# Nanobody design against a GreA/GreB C-terminal domain protein

The target is a protein from the bacterial candidate phyla that contains a transcription elongation factor GreA/GreB C-terminal domain. The sequence shown may be just one domain of it.

Target sequence: MNQKVQTKNNSNSTIKIGIPFTCKNSLGKNYTFTIVPEKDSDIYHNKISAYSALGKAILDKSIGEKTKVEAPGGKYEVKILKILNRYG

Starting nanobody: EVQLVESGGGLVQPGGSLRLSCTTSTSIFSDFVMGWYRQAPGKQRELVASIISESRIKYADSMKGRFTISRDNARNTVFLEMNNLTTEDTAVYYCNALYKFPFVPPKNYWGQGTQVTVSS

The predicted pose of the binder on its target:
Amino acid sequence: MNQKVQTKNNSNSTIKIGIPFTCKNSLGKNYTFTIVPEKDSDIYHNKISAYSALGKAILDKSIGEKTKVEAPGGKYEVKILKILNRYG
Amino acid sequence: EVQLVESGGGLVQPGGSLRLSCTTSTSIFSDFVMGWYRQAPGKQRELVASIISESRIKYADSMKGRFTISRDNARNTVFLEMNNLTTEDTAVYYCNALYKFPFVPPKNYWGQGTQVTVSS
Repeated sequence: MNQKVQTKNNSNSTIKIGIPFTCKNSLGKNYTFTIVPEKDSDIYHNKISAYSALGKAILDKSIGEKTKVEAPGGKYEVKILKILNRYG
Repeated sequence: EVQLVESGGGLVQPGGSLRLSCTTSTSIFSDFVMGWYRQAPGKQRELVASIISESRIKYADSMKGRFTISRDNARNTVFLEMNNLTTEDTAVYYCNALYKFPFVPPKNYWGQGTQVTVSS
């Protein structure tokens, strides 16, 4: 059976290690990341550690929250759009 | 500003070994793709090795089996172990940190370099 109804917009979920999430910047560009153990980090496949600039800023945040990320290429703001839990 | 400080270069005989290290000044070291490059006189700077994580390492073909890159994220340090050195390995070796995330322009940072000289 299809669980699409529960996974589309789960505002009760927070960003957790191992659970993919989608976020966007202020220009509307969307990306999906997963927080992983540091040894498995690979930005070319959107796997980031909890110690990364983005990971530190968004861990434990909820859908709809905005947060600022300070990075060497510039500061940016992200908004959490989806958290891809299996149950929601 | 990210600053990179190399150490461990020097004079070594052919067949010898050196261990280079590079310490960074950033609180987000784990975000960087770390790398070692080298430049011999009159040549272009070339990749020696790069590392994202223990699971994601790249070596230039000519360095396979002789050089090992590793990183210690707790100490903001990347290493290059160089074995079985030849005179063709004589160059200035540069530490590189690349920040590449989708939301911002990519940014490279370079150390000042450390000289490696292989001579009998």

The site spans a largely hydrophobic strand surface around target Tyr31, Phe33 and Tyr76, a charge-rich stretch from Glu38 to Tyr44, and a patch around Ala53 and Pro72. Both chains are numbered sequentially, with no antibody numbering scheme. None of these nanobodies has been made or assayed, so all structures and binding effects are predictions. Each candidate is built from and compared with the template, meaning the best design up to that point.

## CDR3 and CDR1 across the strands and the Pro72 patch

Pro102Phe, in the binder's CDR3, scores below the template. Proline rests against target Tyr31 and Phe33, and phenylalanine reaches the same rings without finding a new partner. Its neighbours shift: binder Phe101 leaves target Ile48 for Phe33 and Tyr76, and binder Phe103 loses target Lys24. Proline restricts the backbone, so its value may lie in shaping the loop.

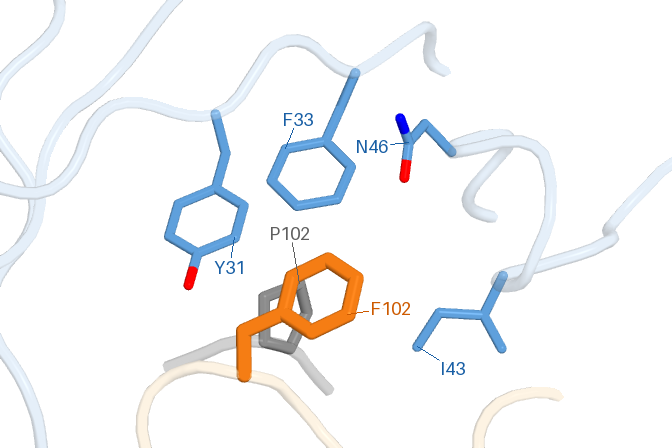
Binder Pro102Phe is shown with the old side chain gray, the new one orange, and target Tyr31, Phe33, Ile43 and Asn46 blue. The close-ups each come from a single predicted structure, whose polar contacts are dashed; a bond that most other predictions lack is treated as absent in the text.

With Ser27His in CDR1, the candidate scores about level with the template and is not kept. Serine only grazes target Lys56, and histidine finds no stable partner. Binder Ile28 also loses contact with target Ala53. Position 27 appears peripheral enough to accommodate a ring without benefiting from it.

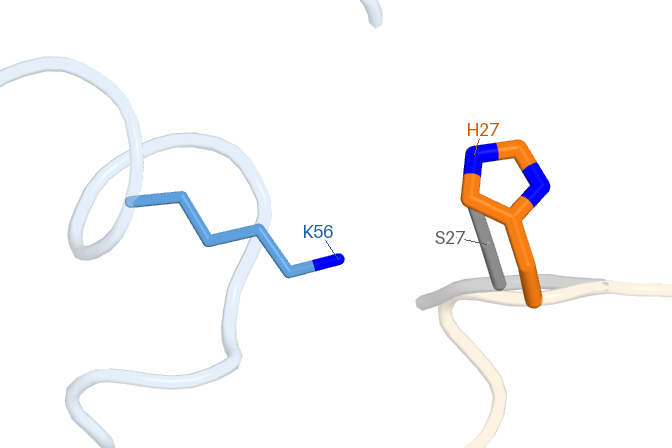
Binder Ser27His is shown with target Lys56.

The CDR3 change Phe103Ser scores far below the template. Phenylalanine lies across the target strands, touching Cys23, Lys24, Asn25, Tyr31, Phe33, Tyr76 and Val78. With serine, the binder cannot be placed reliably on the target. A small polar side chain cannot cover that surface, which suggests that the ring anchors the complex.

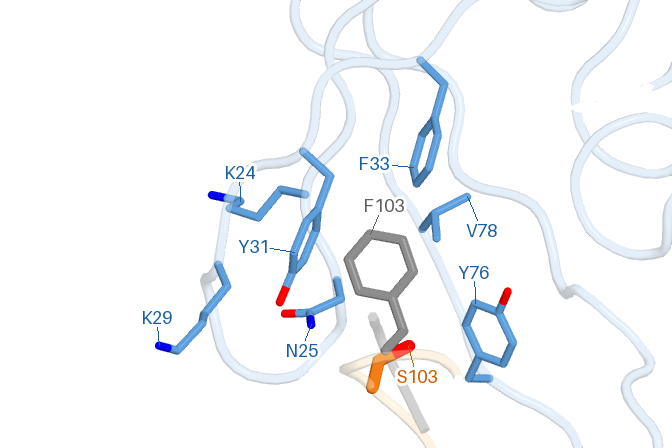
Binder Phe103Ser appears among target Lys24, Asn25, Tyr31, Phe33, Tyr76 and Val78.

Tyr99Arg, also in CDR3, puts the candidate far below the template. Tyrosine sits against target Ala71 and Pro72, whereas the arginine variant yields no dependable model of the complex. Aromatic faces pair well with proline rings, and a flexible, charged side chain is probably a poor substitute on this nonpolar patch.

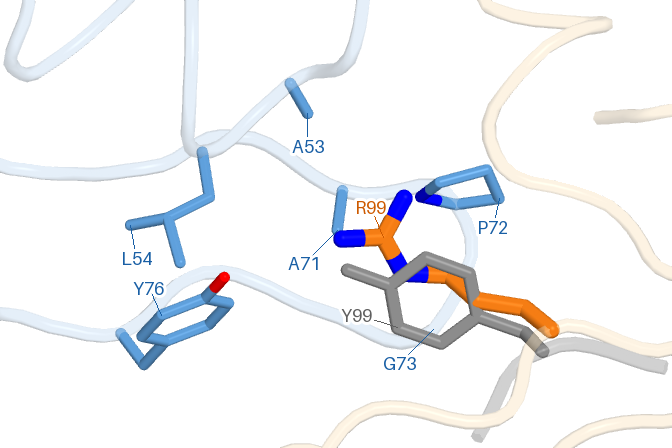
Binder Tyr99Arg is drawn with target Ala53, Leu54, Ala71, Pro72, Gly73 and Tyr76.

A candidate carrying Pro102Asn scores below the template. Asparagine keeps proline's contact with target Tyr31 but gives up Phe33. As with phenylalanine here, binder Phe101 trades target Ile48 for Phe33 and Tyr76, and binder Phe103 loses target Lys24. A new hydrogen bond from binder Arg56 to target His45 does not make up the difference. Such similar disturbances from unlike replacements point to the loss of proline as the likely cause.

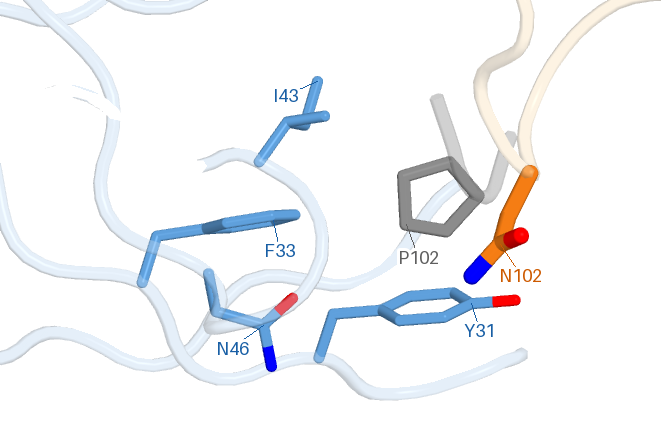
Binder Pro102Asn is shown beside target Tyr31, Phe33, Ile43 and Asn46.

Tyr99Leu scores below the template. Leucine still touches target Pro72 but does not reach Ala71. Elsewhere, binder Phe101 moves from target Ile43 and Ile48 to Ala53, binder Ser30 moves from target Glu38 to Tyr51, and binder Lys100 picks up target Ile43. Hydrophobicity alone seems insufficient to seat the binder as tyrosine does.

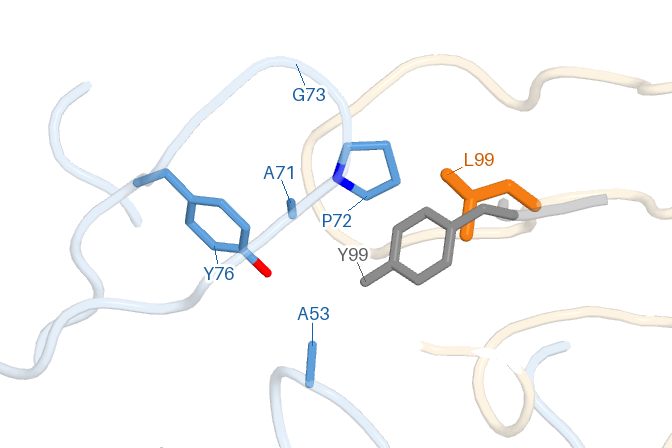
Binder Tyr99Leu appears with target Ala53, Ala71, Pro72, Gly73 and Tyr76.

In CDR1, Phe32Gly scores far below the template. Phenylalanine leans on target Pro72, and with glycine the binder's position becomes uncertain. That contact alone hardly explains so large a drop. Glycine removes the side chain and loosens the backbone, so the shape of CDR1 may suffer too.

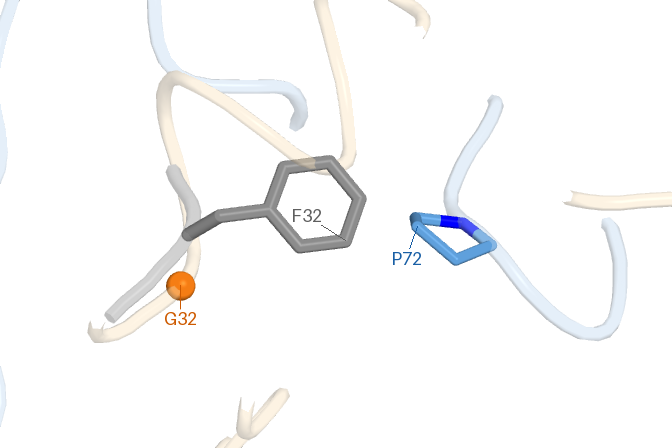
Binder Phe32Gly is shown with target Pro72.

Ser27Gly leaves the candidate roughly even with the template, which stays as it is. Where serine just brushes target Lys56, glycine forms a hydrogen bond to it through the backbone. Binder Phe101 also gains contact with target Phe33. Since neither enlarging nor removing the side chain matters much, it probably contributes little in this template.

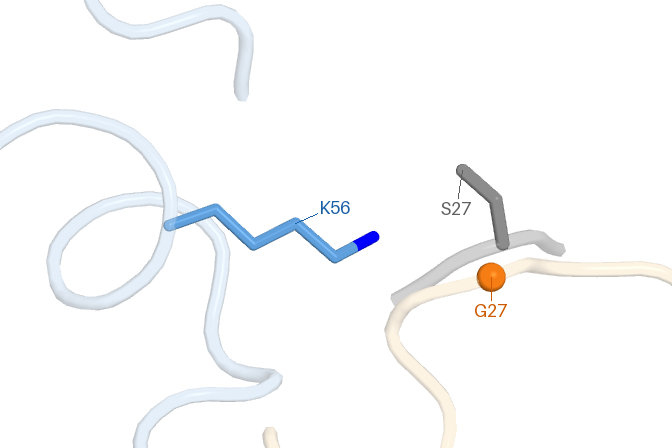
Binder Ser27Gly is drawn beside target Lys56.

With Tyr99Met, the design scores far below the template. The modelled complex is too uncertain to show whether anything replaces tyrosine's contacts with target Ala71 and Pro72. Methionine is nonpolar but, like arginine, long and flexible. The milder loss with leucine suggests that a defined shape matters here, with the flat ring fitting best.

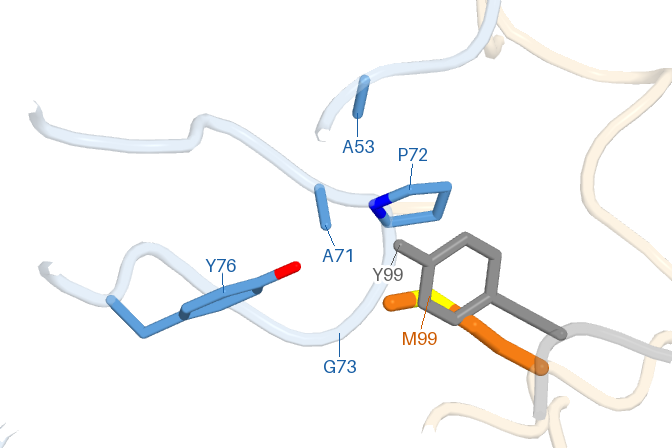
Binder Tyr99Met is shown with target Ala53, Ala71, Pro72, Gly73 and Tyr76.

Phe101His, in CDR3, scores above the template and replaces it. Phenylalanine contacts target Ile43, Ile48 and Leu54, while histidine sits against Phe33 and Ile43. Binder Phe103 now also reaches target Lys29, and binder Ser27 gains a backbone hydrogen bond to target Lys56. The smaller, more polar ring may let the loop settle differently, but it makes no hydrogen bond to the target, and the contacts do not fully explain the gain.

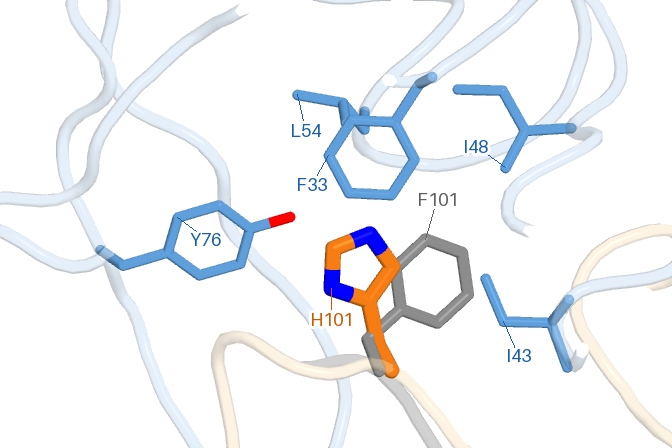
Binder Phe101His appears among target Phe33, Ile43, Ile48, Leu54 and Tyr76.

## CDR1 near target Glu38 and Tyr51, and the CDR3 loop

The CDR1 change Ser30His scores above the template and is carried forward with Phe101His. Serine touches target Glu38 and hydrogen-bonds to Ser49. Histidine instead hydrogen-bonds to Glu38 and rests against Tyr51, plausibly suiting this spot because it is both polar and aromatic. Nearby, binder Ser27 switches its hydrogen bond from target Lys56 to Glu70, and binder Ile28 leaves target Ala53 for Glu70 and Ala71. Binder framework residue Asn73 loses its packing against target Glu38.

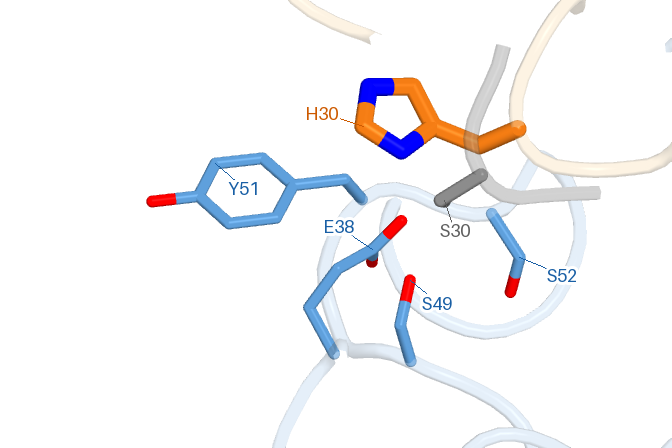
Binder Ser30His is shown with target Glu38, Ser49, Tyr51 and Ser52.

Together, His30Ser + Lys100Arg score below the template. Serine gives up the hydrogen bond to target Glu38 and the contact with Tyr51, and binder Ser27, Ile28 and Asn73 return to their earlier contacts. In CDR3, arginine lies against target Ile43 and Tyr44 just as lysine does. Undoing the previous gain could account for the drop, but the arginine's own effect is not separated out.

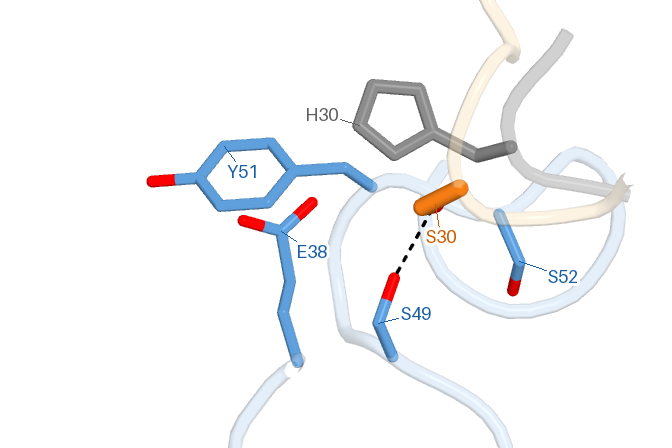
Binder His30Ser is drawn with target Glu38, Ser49, Tyr51 and Ser52.

Tyr99Leu, now made alongside binder His30 and His101, scores far below the template. Leucine again keeps target Pro72 and loses Ala71. This time binder Ser27 and Ile28 also lose their hold on target Glu70, and Ile28 on Ala71. New packing of binder His30 on target Glu38, and of binder His101 on target Ala53 and Leu54, does not compensate. The rearranged CDR1 may depend on tyrosine, which would explain the larger penalty.

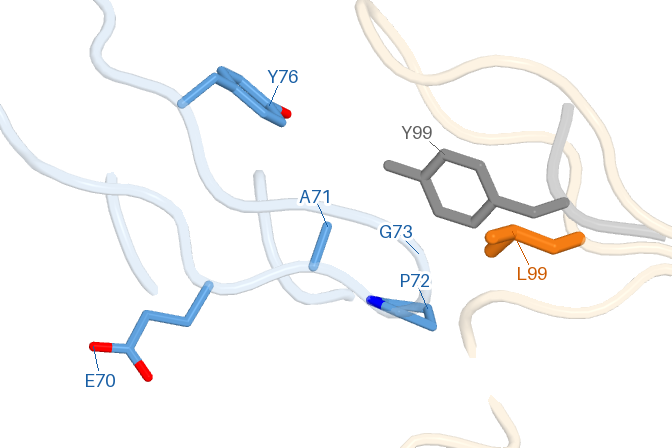
Binder Tyr99Leu is shown beside target Glu70, Ala71, Pro72, Gly73 and Tyr76.

The Phe103His candidate scores far below the template. Phenylalanine covers the target strands around Cys23, Tyr31, Phe33, Tyr76 and Val78, while histidine gives no trustworthy bound arrangement. Taken with the serine result, this suggests that the surface needs a large nonpolar group, and that a ring alone is not enough. The same exchange thus has opposite predicted effects at binder positions 101 and 103.

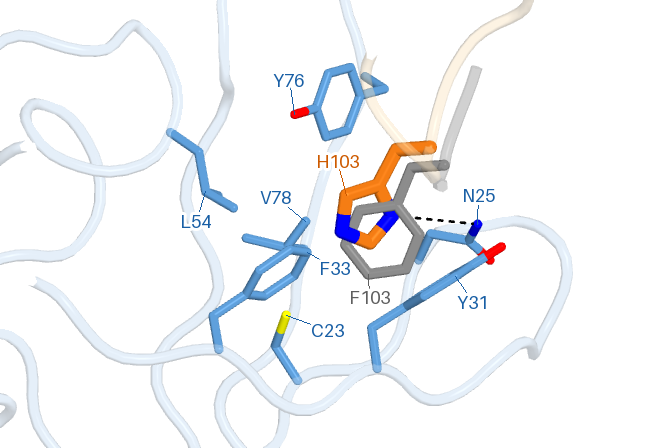
Binder Phe103His appears among target Cys23, Asn25, Tyr31, Phe33, Tyr76 and Val78.

## CDR2 and CDR1 along target Glu38 to Ala53

In CDR2, Ser55Arg + Arg56Asn scores above the template and becomes the new one. At binder position 55, a salt bridge replaces serine's hydrogen bond to target Asp40. Arginine keeps the backbone-to-backbone bond with target Lys39 and packs against that residue, though it loses serine's other bond there and brings like charges close.

At binder position 56, asparagine gives up the salt bridge to target Asp42 but still touches it, hydrogen-bonds to the backbone of target Ser41, and removes a positive charge near target Lys47. Binder Ile52 also gains contact with Ser41. Moving the charge along by one residue may suit this stretch better, but neither change can be credited alone.

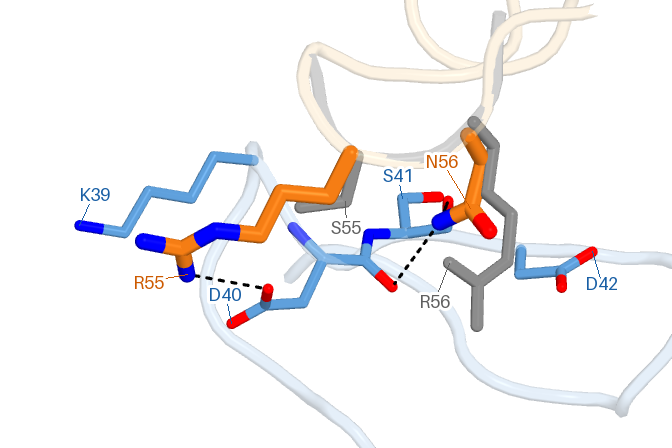
Binder Ser55Arg + Arg56Asn is shown with target Lys39, Asp40, Ser41 and Asp42.

With Ile52Leu + Ser53Asn, also in CDR2, the candidate scores below the template. Isoleucine fits against target Ser41, Asp42 and Tyr44, whereas leucine only skims the surface. Asparagine retains hydrogen bonding to target Ser41 but bonds to the backbone of Glu38 in place of Lys39. Binder Arg55 loses its backbone bond with target Lys39, and binder Asn56 loses target Ser41 and Asp42, although binder Phe32 regains contact with target Pro72. The pair appears to unseat CDR2, and either change could be responsible.

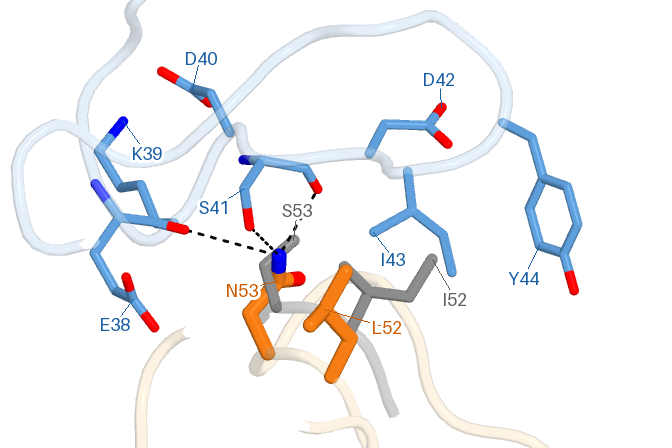
Binder Ile52Leu + Ser53Asn is drawn along target Glu38 through Tyr44.

Asp31Phe, in CDR1, scores far below the template. Aspartate sits against target Ser52 and Ala53 and hydrogen-bonds to the Ala53 backbone. The phenylalanine variant has no reliably predicted placement. A carboxylate suits the exposed backbone NH groups at the start of a helix, whereas a bulky ring cannot make that bond and may crowd the spot.

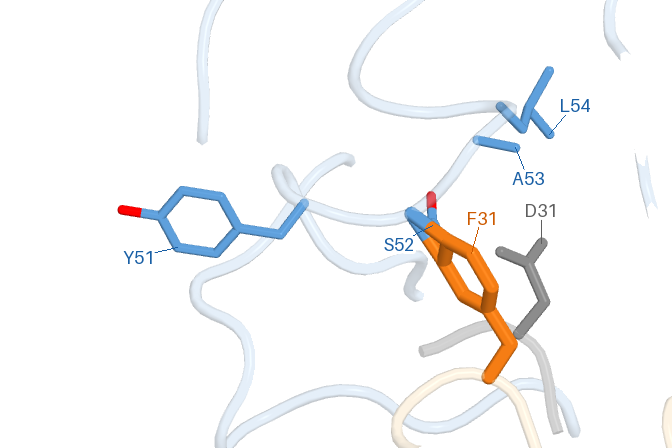
Binder Asp31Phe is shown with target Tyr51, Ser52, Ala53 and Leu54.

## The whole interface

The best design carries Ser30His + Ser55Arg + Arg56Asn + Phe101His. It scores far above the starting nanobody, and its interface is predicted with confidence.

Final sequence: EVQLVESGGGLVQPGGSLRLSCTTSTSIFHDFVMGWYRQAPGKQRELVASIISERNIKYADSMKGRFTISRDNARNTVFLEMNNLTTEDTAVYYCNALYKHPFVPPKNYWGQGTQVTVSS

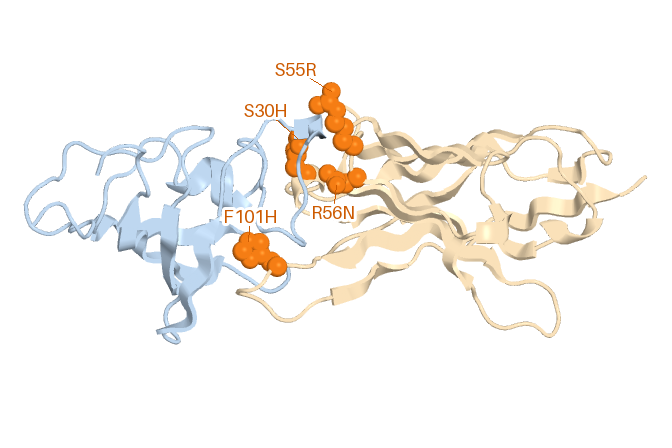
The final complex is shown with the target pale blue, the binder pale orange, and side chains that differ from the start as orange spheres.

The predictions favor a binder built around an aromatic CDR3, with nonpolar Phe103 on the target strands, Tyr99 against target Ala71 and Pro72, and Pro102 probably holding the loop's shape. Binder position 101 does better with histidine than with phenylalanine. In CDR1, they favor His30 between target Glu38 and Tyr51, and the small hydrogen-bond acceptor Asp31 at the backbone of target Ala53. Binder Phe32 is worth keeping, perhaps as loop support, since it has no steady target contact in the final model. Position 27 tolerates histidine or glycine in the starting design, but is untested once it bonds to target Glu70.

Along the charged stretch, the predictions favor a CDR2 that follows the target backbone closely, keeping Ile52 with Ser53 and pairing Arg55, near target Asp40, with a neutral Asn56. The binder changes they argue against are small or polar residues at 103, non-aromatic residues at 99, loss of proline at 102, a bulky ring at 31, glycine at 32, and changes that cost CDR2 its backbone hydrogen bonds.